# Shaping a nanobody against a plasmid stabilization system protein

Target, a plasmid stabilization system protein from Lacipirellulaceae: MTFSIELLPRAQGDFEVMFSYLWKRSPEGAESWRQAFELATKRLKTNPLSCGLAPENKHFVFELRQLLFKTRYGRTYRAVFRIDESRVSIFRLCGPGQAPLSLDEIPYR

Starting nanobody: EVQLVESGGGLVQPGGSLRLSCAASGFTVLFYTVAWFRQAPGKEREGVSGIQALFGDIYYADSVKGRFTISSDNAKNTVYLQMNSLRPEDTAVYYCARLKDTDDPNVGPSDVAYWGKGTLVTVSS

A model of the two together, with the target as the first chain:
Amino acid sequence: MTFSIELLPRAQGDFEVMFSYLWKRSPEGAESWRQAFELATKRLKTNPLSCGLAPENKHFVFELRQLLFKTRYGRTYRAVFRIDESRVSIFRLCGPGQAPLSLDEIPYR
Amino acid sequence: EVQLVESGGGLVQPGGSLRLSCAASGFTVLFYTVAWFRQAPGKEREGVSGIQALFGDIYYADSVKGRFTISSDNAKNTVYLQMNSLRPEDTAVYYCARLKDTDDPNVGPSDVAYWGKGTLVTVSS
């Protein structure tokens, strides 16, 4: 079974901020990071349940999961998502060392 | 404001090639499915090809597989359709479209959120 994936508006903004930050340091590094994200999302298309629960999960009535990804020598990033039937909705992206998100930082439950 | 501006249409002989461009503004092409549709005179608008660049999903209608190639340049926020080995039956107005929030690769016109103005492709001797 294949899941559809949606990157919600707050996650789109997170992506742009992270990509722009990395681009200013290294265009090649930013592109490598983008490709790492694309590769990591293959799990979401086929087996999103293999991703563990997000630490934010304790604050919600629905199940939040996280996808971890990084470049070869980079630090770990995470995508916070929900599964609803055959749709995966990515709410936010979080950078290395970022604290778990508060309730108001995830705009749709 | 979401805008899709197509270019690159024209008159070409059978067997020739054209490259269509879709310059997008008001949204980031990387995050959405952007598709090409076409409408021949007296026919329904039909899906030709689509791309969701962030997740690496690409679609082609059976009638164009192997002849057409869709791609995106995310830095320019632009989607391209390279059309090779053109045939008279490819004659149509070609439309660029951004789909609704759903990324379903099997797209019909009812799945479109925004349409471009269209660019005419004529394949004739």
């Amino acid at each position: 079974m294949t899941f559809s994936i949606e990157l919600l508006p707050r996650a789109q903004g997170d992506f742009e901020v992270m990509f722009s930050y990395l681009w200013k340091r290294s265009p090649e590094g930013a592109e490598s990071w983008r490709q790492a994200f694309e590769l990591a999302t293959k799990r979401l298309k086929t087996n999103p349940l293999s991703c563990g629960l997000a630490p934010e999960n304790k604050h919600f009535v629905f199940e939040l999961r996280q996808l971890l990804f990084k470049t070869r020598y980079g630090r770990t990033y995470r995508a916070v998502f929900r599964i609803d039937e055959s749709r995966v909705s990515i709410f936010r992206l979080c950078g290395p060392g970022q604290a778990p998100l508060s309730l108001d930082e995830i705009p749709y439950r | 404001e979401v805008q899709l501006v197509e270019s690159g249409g024209g008159l070409v002989q059978p067997g020739g090639s054209l490259r269509l461009s879709c310059a997008a503004s008001g949204f980031t092409v990387l995050f959405y499915t952007v598709a090409w549709f076409r409408q021949a005179p007296g026919k329904e608008r039909e899906g030709v090809s689509g791309i969701q660049a962030l997740f690496g999903d690409i679609y082609y209608a059976d009638s164009v597989k192997g002849r057409f190639t869709i791609s995106s340049d995310n830095a320019k926020n632009t989607v391209y359709l390279q059309m090779n080995s053109l045939r008279p039956e490819d004659t149509a107005v070609y439309y660029c479209a951004r789909l609704k929030d759903t990324d379903d690769p099997n797209v019909g016109p009812s799945d479109v959120a925004y349409w471009g103005k269209g660019t005419l492709v004529t394949v004739s001797s």

The target site combines a strand, Ser4 to Leu7, with a helical surface where Phe15 and Phe37 lie among polar residues such as Gln12, Glu16, Arg34, Glu38 and Lys45.

All structures and binding outcomes here are computed predictions, and none has been measured. Numbering runs sequentially along each chain, without an antibody scheme. Each mutant is built on the best nanobody so far, called the template, and compared with it.

## The binding loops

Would G56Y in CDR2 and D103N in CDR3 improve the starting binder, which has no reliable pose?

Result: Probably not; predicted binding is worse. The mutant also lacks a reliable pose, so no contacts explain the decline.

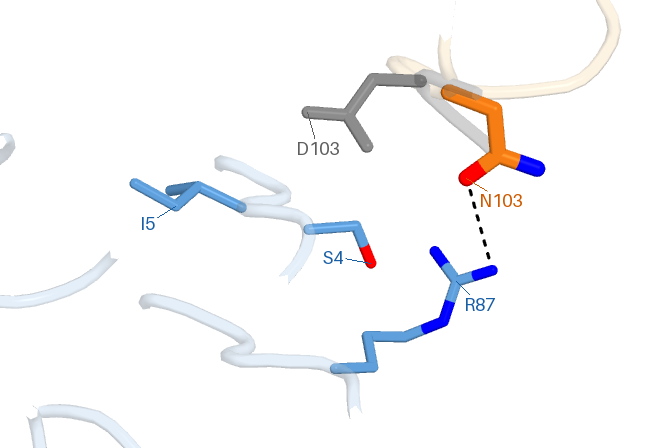
D103N near target Ser4, Ile5 and Arg87, with the old side chain gray, the new one orange and target residues blue. Here and below, any dashes link polar atoms that lie close in one sampled model; the text goes by what most predictions agree on, which may be fewer bonds.

With G56Y and the CDR1 substitution T28N, does the nanobody bind less or more avidly?

Result: Less avidly, by prediction, and still without a settled pose. Both mutants share G56Y, but neither isolates it.

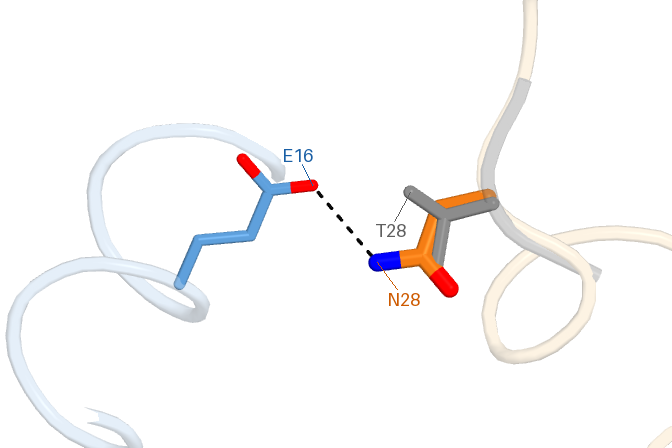
T28N near target Glu16.

Does D101K, in CDR3, compromise binding?

Result: No, it strengthens predicted binding, and this mutant becomes the template. A credible pose appears, with Lys101 against target Arg87 despite their like charges. The benefit may come from removing an acid near target Glu6.

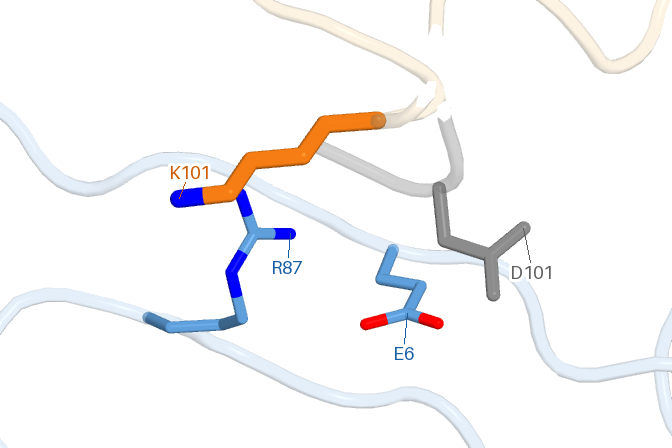
D101K with target Glu6 and Arg87.

Ala53 in CDR2 grazes target Arg34 and Glu38, while Thr102 in CDR3 brushes the target strand. Does A53V with T102S improve binding?

Result: No, predicted binding declines sharply, and the pose becomes uncertain. Added bulk at 53 or the lost methyl at 102 could be responsible.

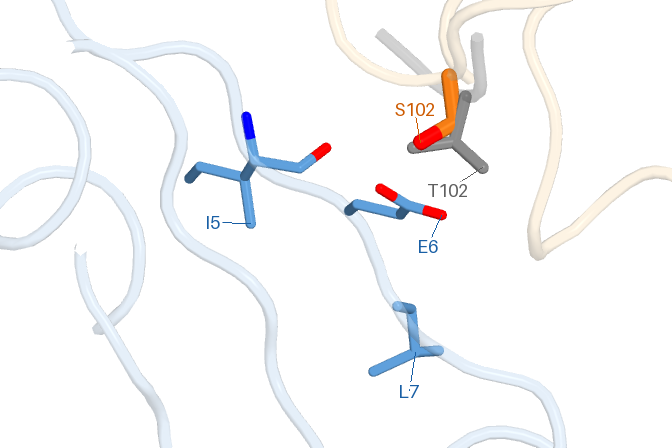
T102S laid onto the template's pose, beside target Ile5, Glu6 and Leu7.

Phe31 in CDR1 rests against target Leu7, Gln12, Phe15 and Glu16. Asp103 contacts target Ser4 and Ile5 and forms a salt bridge with Arg87. Is binding up, down or flat after F31I and D103S?

Result: Up, in the prediction, and both are kept. Ile31 retains the same partners, Ser103 meets target Glu6, and binder Thr28 gains contacts with target Phe15 and Glu16. A smaller residue 31 may seat CDR1 better, though removing another acid could also help.

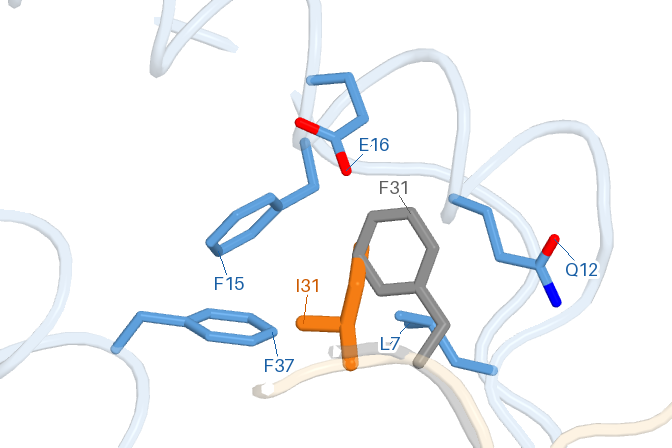
F31I among target Leu7, Gln12, Phe15, Glu16 and Phe37.

## CDR2 and its neighboring loops

Phe27 in CDR1 skims target Glu16. Phe55 in CDR2 lies against target Ile5, its backbone hydrogen-bonded to target Lys45. Would F27Y with F55I make the binder better?

Result: Probably not; it looks worse in the model. Tyr27 remains peripheral and Ile55 still meets target Ile5, but target Lys45 loses both that hydrogen bond and its salt bridge with binder Asp57. Position 55 may prefer a flat ring.

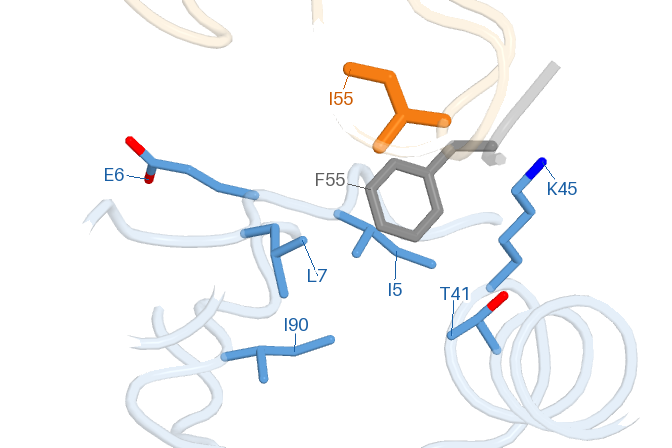
F55I near target Ile5, Thr41 and Lys45.

Leu54 in CDR2 nestles against target Phe37 and Glu38. Does the L54W mutant bind less or more avidly?

Result: Far less avidly, by prediction, with no dependable pose. Tryptophan is probably too large for this space against the helix.

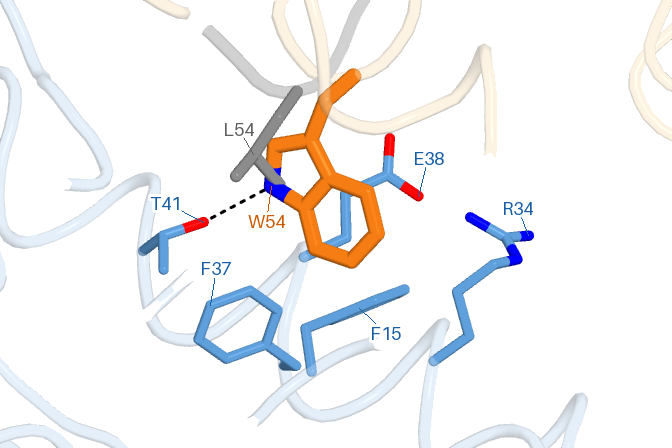
L54W near target Phe15, Phe37 and Glu38.

Phe27 lies at the interface's edge, while Thr102 now touches target Gln12 and hydrogen-bonds to the backbone of target Leu7. Do F27L and T102I compromise binding?

Result: Yes, predicted binding suffers badly, and no clear pose remains. Isoleucine lacks threonine's hydroxyl, a plausible cause, although F27L may contribute.

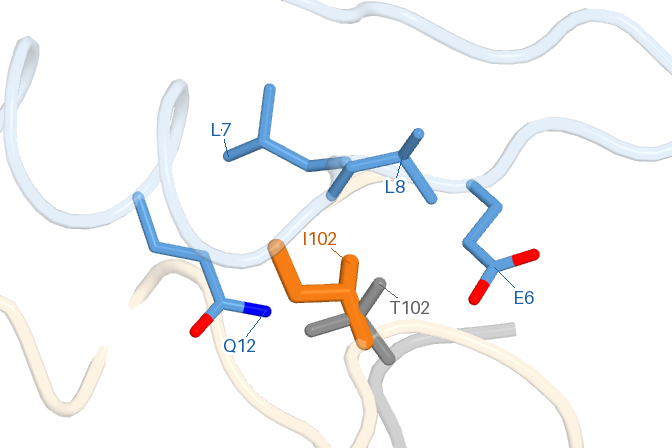
T102I laid onto the template's pose, near target Glu6, Leu7 and Gln12.

Ile31 contacts the patch around target Phe15, Leu54 meets target Phe37, and Phe55 meets target Ile5. Do I31V, L54F and F55W together improve binding?

Result: No, modelled binding falls steeply, and the nanobody cannot be placed reliably. Crowding at 54 would agree with L54W, but the three effects are entangled.

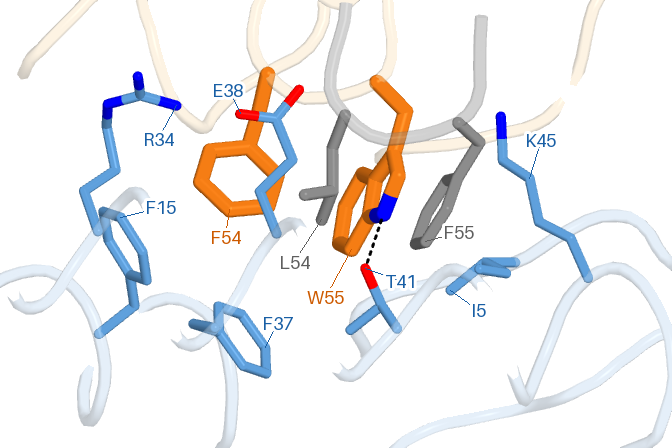
F55W and L54F near target Ile5, Phe37, Glu38 and Lys45.

Phe55 sits against target Ile5 and bonds through its backbone to target Lys45. Up, down or flat: binding after F55W alone?

Result: Down, as computed, though less steeply than with the triple substitution. Trp55 adds a hydrogen bond to target Thr41, but binder Thr28 loses its hydrogen bonds to target Glu16. The larger ring may disturb CDR1 from across the interface.

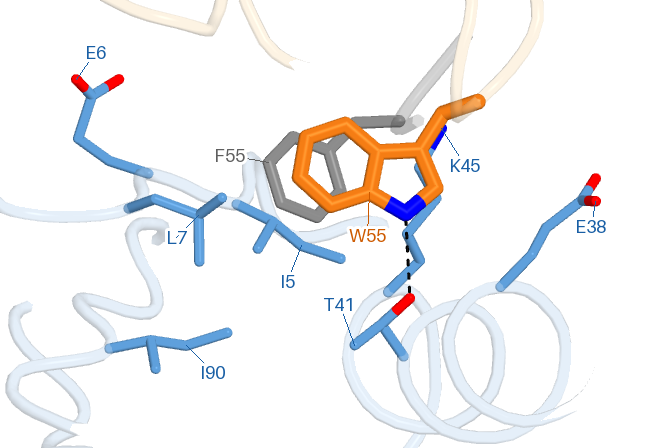
F55W with target Ile5, Thr41 and Lys45.

## The center and the target strand

Ile31 touches target Leu7, Gln12, Phe15 and Glu16, whereas Lys101 and Val107 in CDR3 have no lasting target contact. Would I31Y, K101S and V107L make the binder better?

Result: Probably not; the prediction is worse. Tyr31 hydrogen-bonds to target Glu16 and the Gln12 backbone, but the pose shifts and binder Thr28 loses its hold on target Phe15 and Glu16. An aromatic ring may be too bulky here.

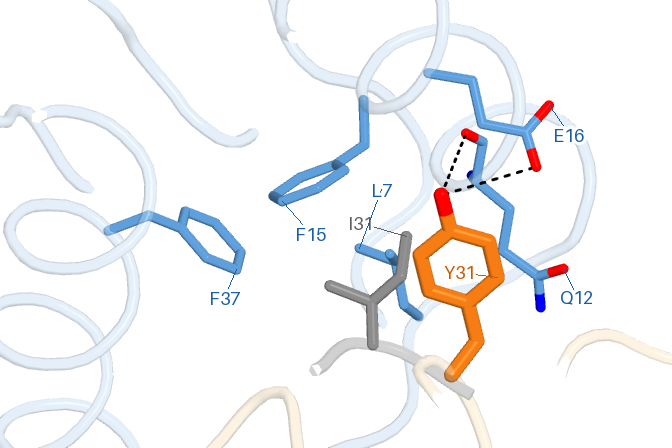
I31Y among target Leu7, Gln12, Phe15 and Glu16.

In CDR1, Leu30 leans on target Arg34 and Glu38, and Tyr32 on target Gln12. Thr102 bonds to the target Leu7 backbone. With L30A, Y32F and T102Q, does the nanobody bind less or more avidly?

Result: Less avidly, the model suggests. Gln102 keeps the backbone bond, but Ala30 trades its partners for target Phe15, and Phe32 only grazes target Gln12. Looser CDR1 packing may be the cost.

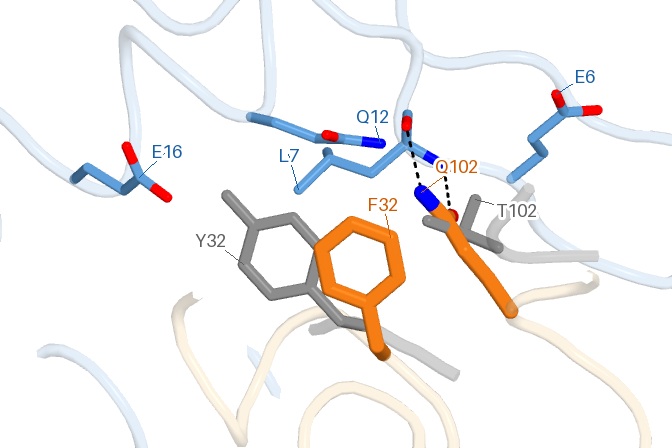
T102Q and Y32F with target Glu6, Leu7, Gln12 and Glu16.

The template still has Phe55 against target Ile5. Does F55H compromise binding?

Result: No, predicted binding strengthens, and His55 joins the template. It contacts target Ile5 and Glu6 and hydrogen-bonds to the Leu7 backbone, although binder Asp57 loses its salt bridge. A compact polar ring seems to suit this partly polar spot better than phenylalanine, isoleucine or tryptophan.

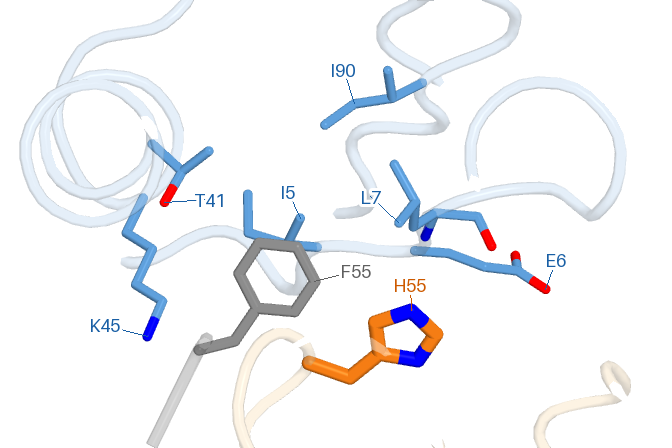
F55H near target Ile5, Glu6, Leu7 and Lys45.

## CDR1 and the target helices

Phe27 skims target Glu16, Leu30 rests on target Arg34 and Glu38, and Lys101 just reaches target Gln12. Do F27V, L30T and K101S improve binding?

Result: Yes, computed binding improves, and all three carry forward. Thr30 hydrogen-bonds to target Arg34, Val27 stays peripheral, and Ser101 has no steady partner. The new bond may help, but no single substitution can be credited.

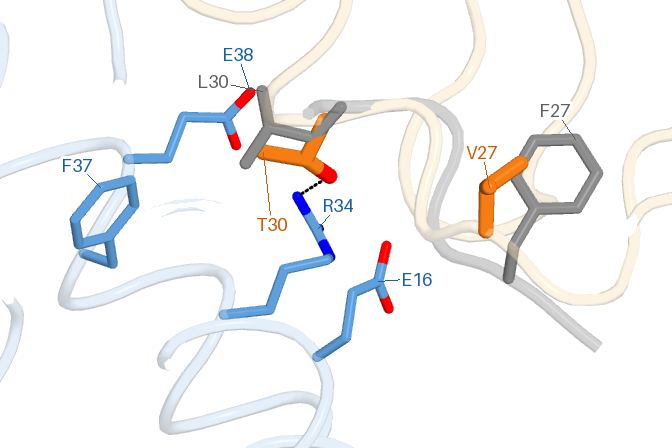
L30T and F27V with target Glu16, Arg34, Phe37 and Glu38.

Tyr32 lies against target Gln12 and hydrogen-bonds to target Glu16. Val27 brushes that glutamate, and Arg98 in CDR3 that glutamine. Is binding up, down or flat after V27P, Y32R and R98K?

Result: Far down, by prediction, with no trustworthy pose. Losing the tyrosine's contacts or constraining the loop with proline could each explain it.

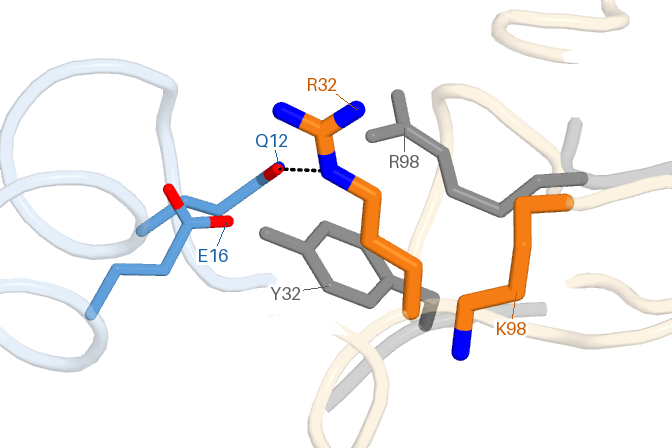
Y32R and R98K near target Gln12 and Glu16.

Thr30 touches and hydrogen-bonds to target Arg34. Would T30F make the binder better?

Result: Probably not; predicted binding is much worse. Phe30 spreads across target Phe15, Arg34, Phe37 and Glu38, but the hydrogen bond disappears, as does one from framework Asn74 to target Glu38. Extra packing apparently cannot offset bulk among these charged residues.

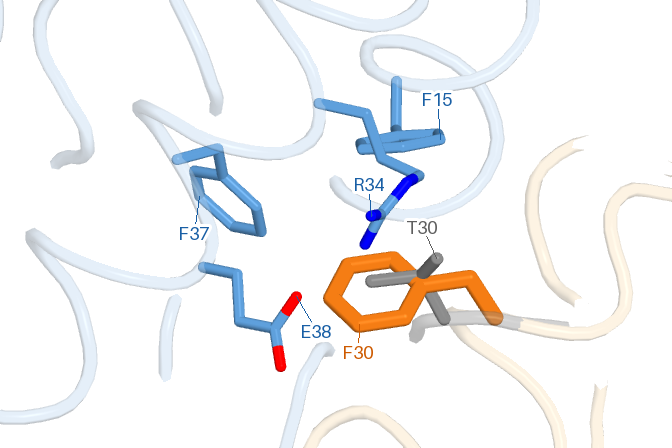
T30F among target Phe15, Arg34, Phe37 and Glu38.

Val27 makes only glancing contact with target Glu16. Does the V27M mutant bind less or more avidly?

Result: More avidly, as modelled, and it becomes the template. Met27 is just as peripheral, so its own contacts do not explain the gain. The loops may settle differently: binder Thr28, Thr30 and Ser101 gain contacts with target Phe19, Glu38 and Glu6, respectively.

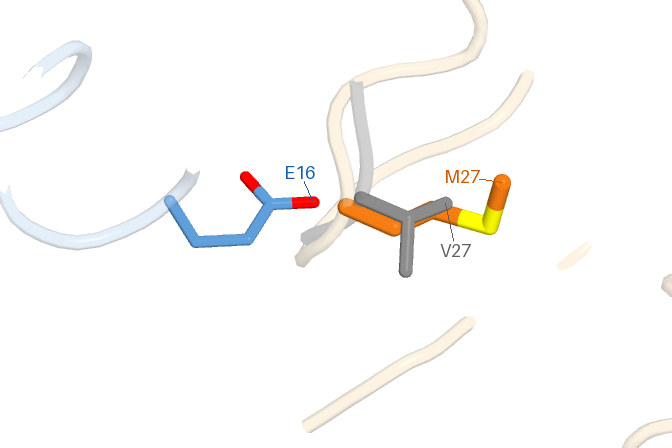
V27M near target Glu16.

## The whole interface

The best design carries F27M, L30T, F31I, F55H, D101S and D103S. It has a confidently modelled interface and far better predicted binding than the start.

Its sequence: EVQLVESGGGLVQPGGSLRLSCAASGMTVTIYTVAWFRQAPGKEREGVSGIQALHGDIYYADSVKGRFTISSDNAKNTVYLQMNSLRPEDTAVYYCARLKSTSDPNVGPSDVAYWGKGTLVTVSS

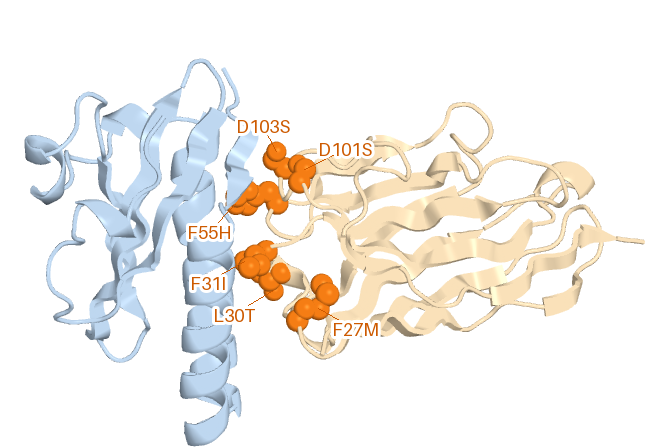
The final complex, with the target pale blue, the binder pale orange and side chains that differ from the start as orange spheres.

The predictions favor medium-sized aliphatic residues at the center: Ile31 against target Leu7, Phe15 and Phe37, and Leu54 against target Phe37 and Glu38.

Around them, they favor polar side chains. In CDR1, Thr28 and Tyr32 hydrogen-bond to target Glu16, and Thr30 to target Arg34. His55 now bonds to the target helix around Thr41, while Asp57 pairs with target Lys45 and Asn74 with target Glu38. In CDR3, the small hydroxyl-bearing Ser101, Thr102 and Ser103 all bond to target Glu6, with Thr102 also holding the strand's backbone.

The predictions argue against large rings at binder positions 30 and 54, tryptophan at 55 and aspartate at 101. Aromatics at 31 and replacements for Tyr32 or Thr102 also look unfavorable, although that evidence comes only from combined substitutions.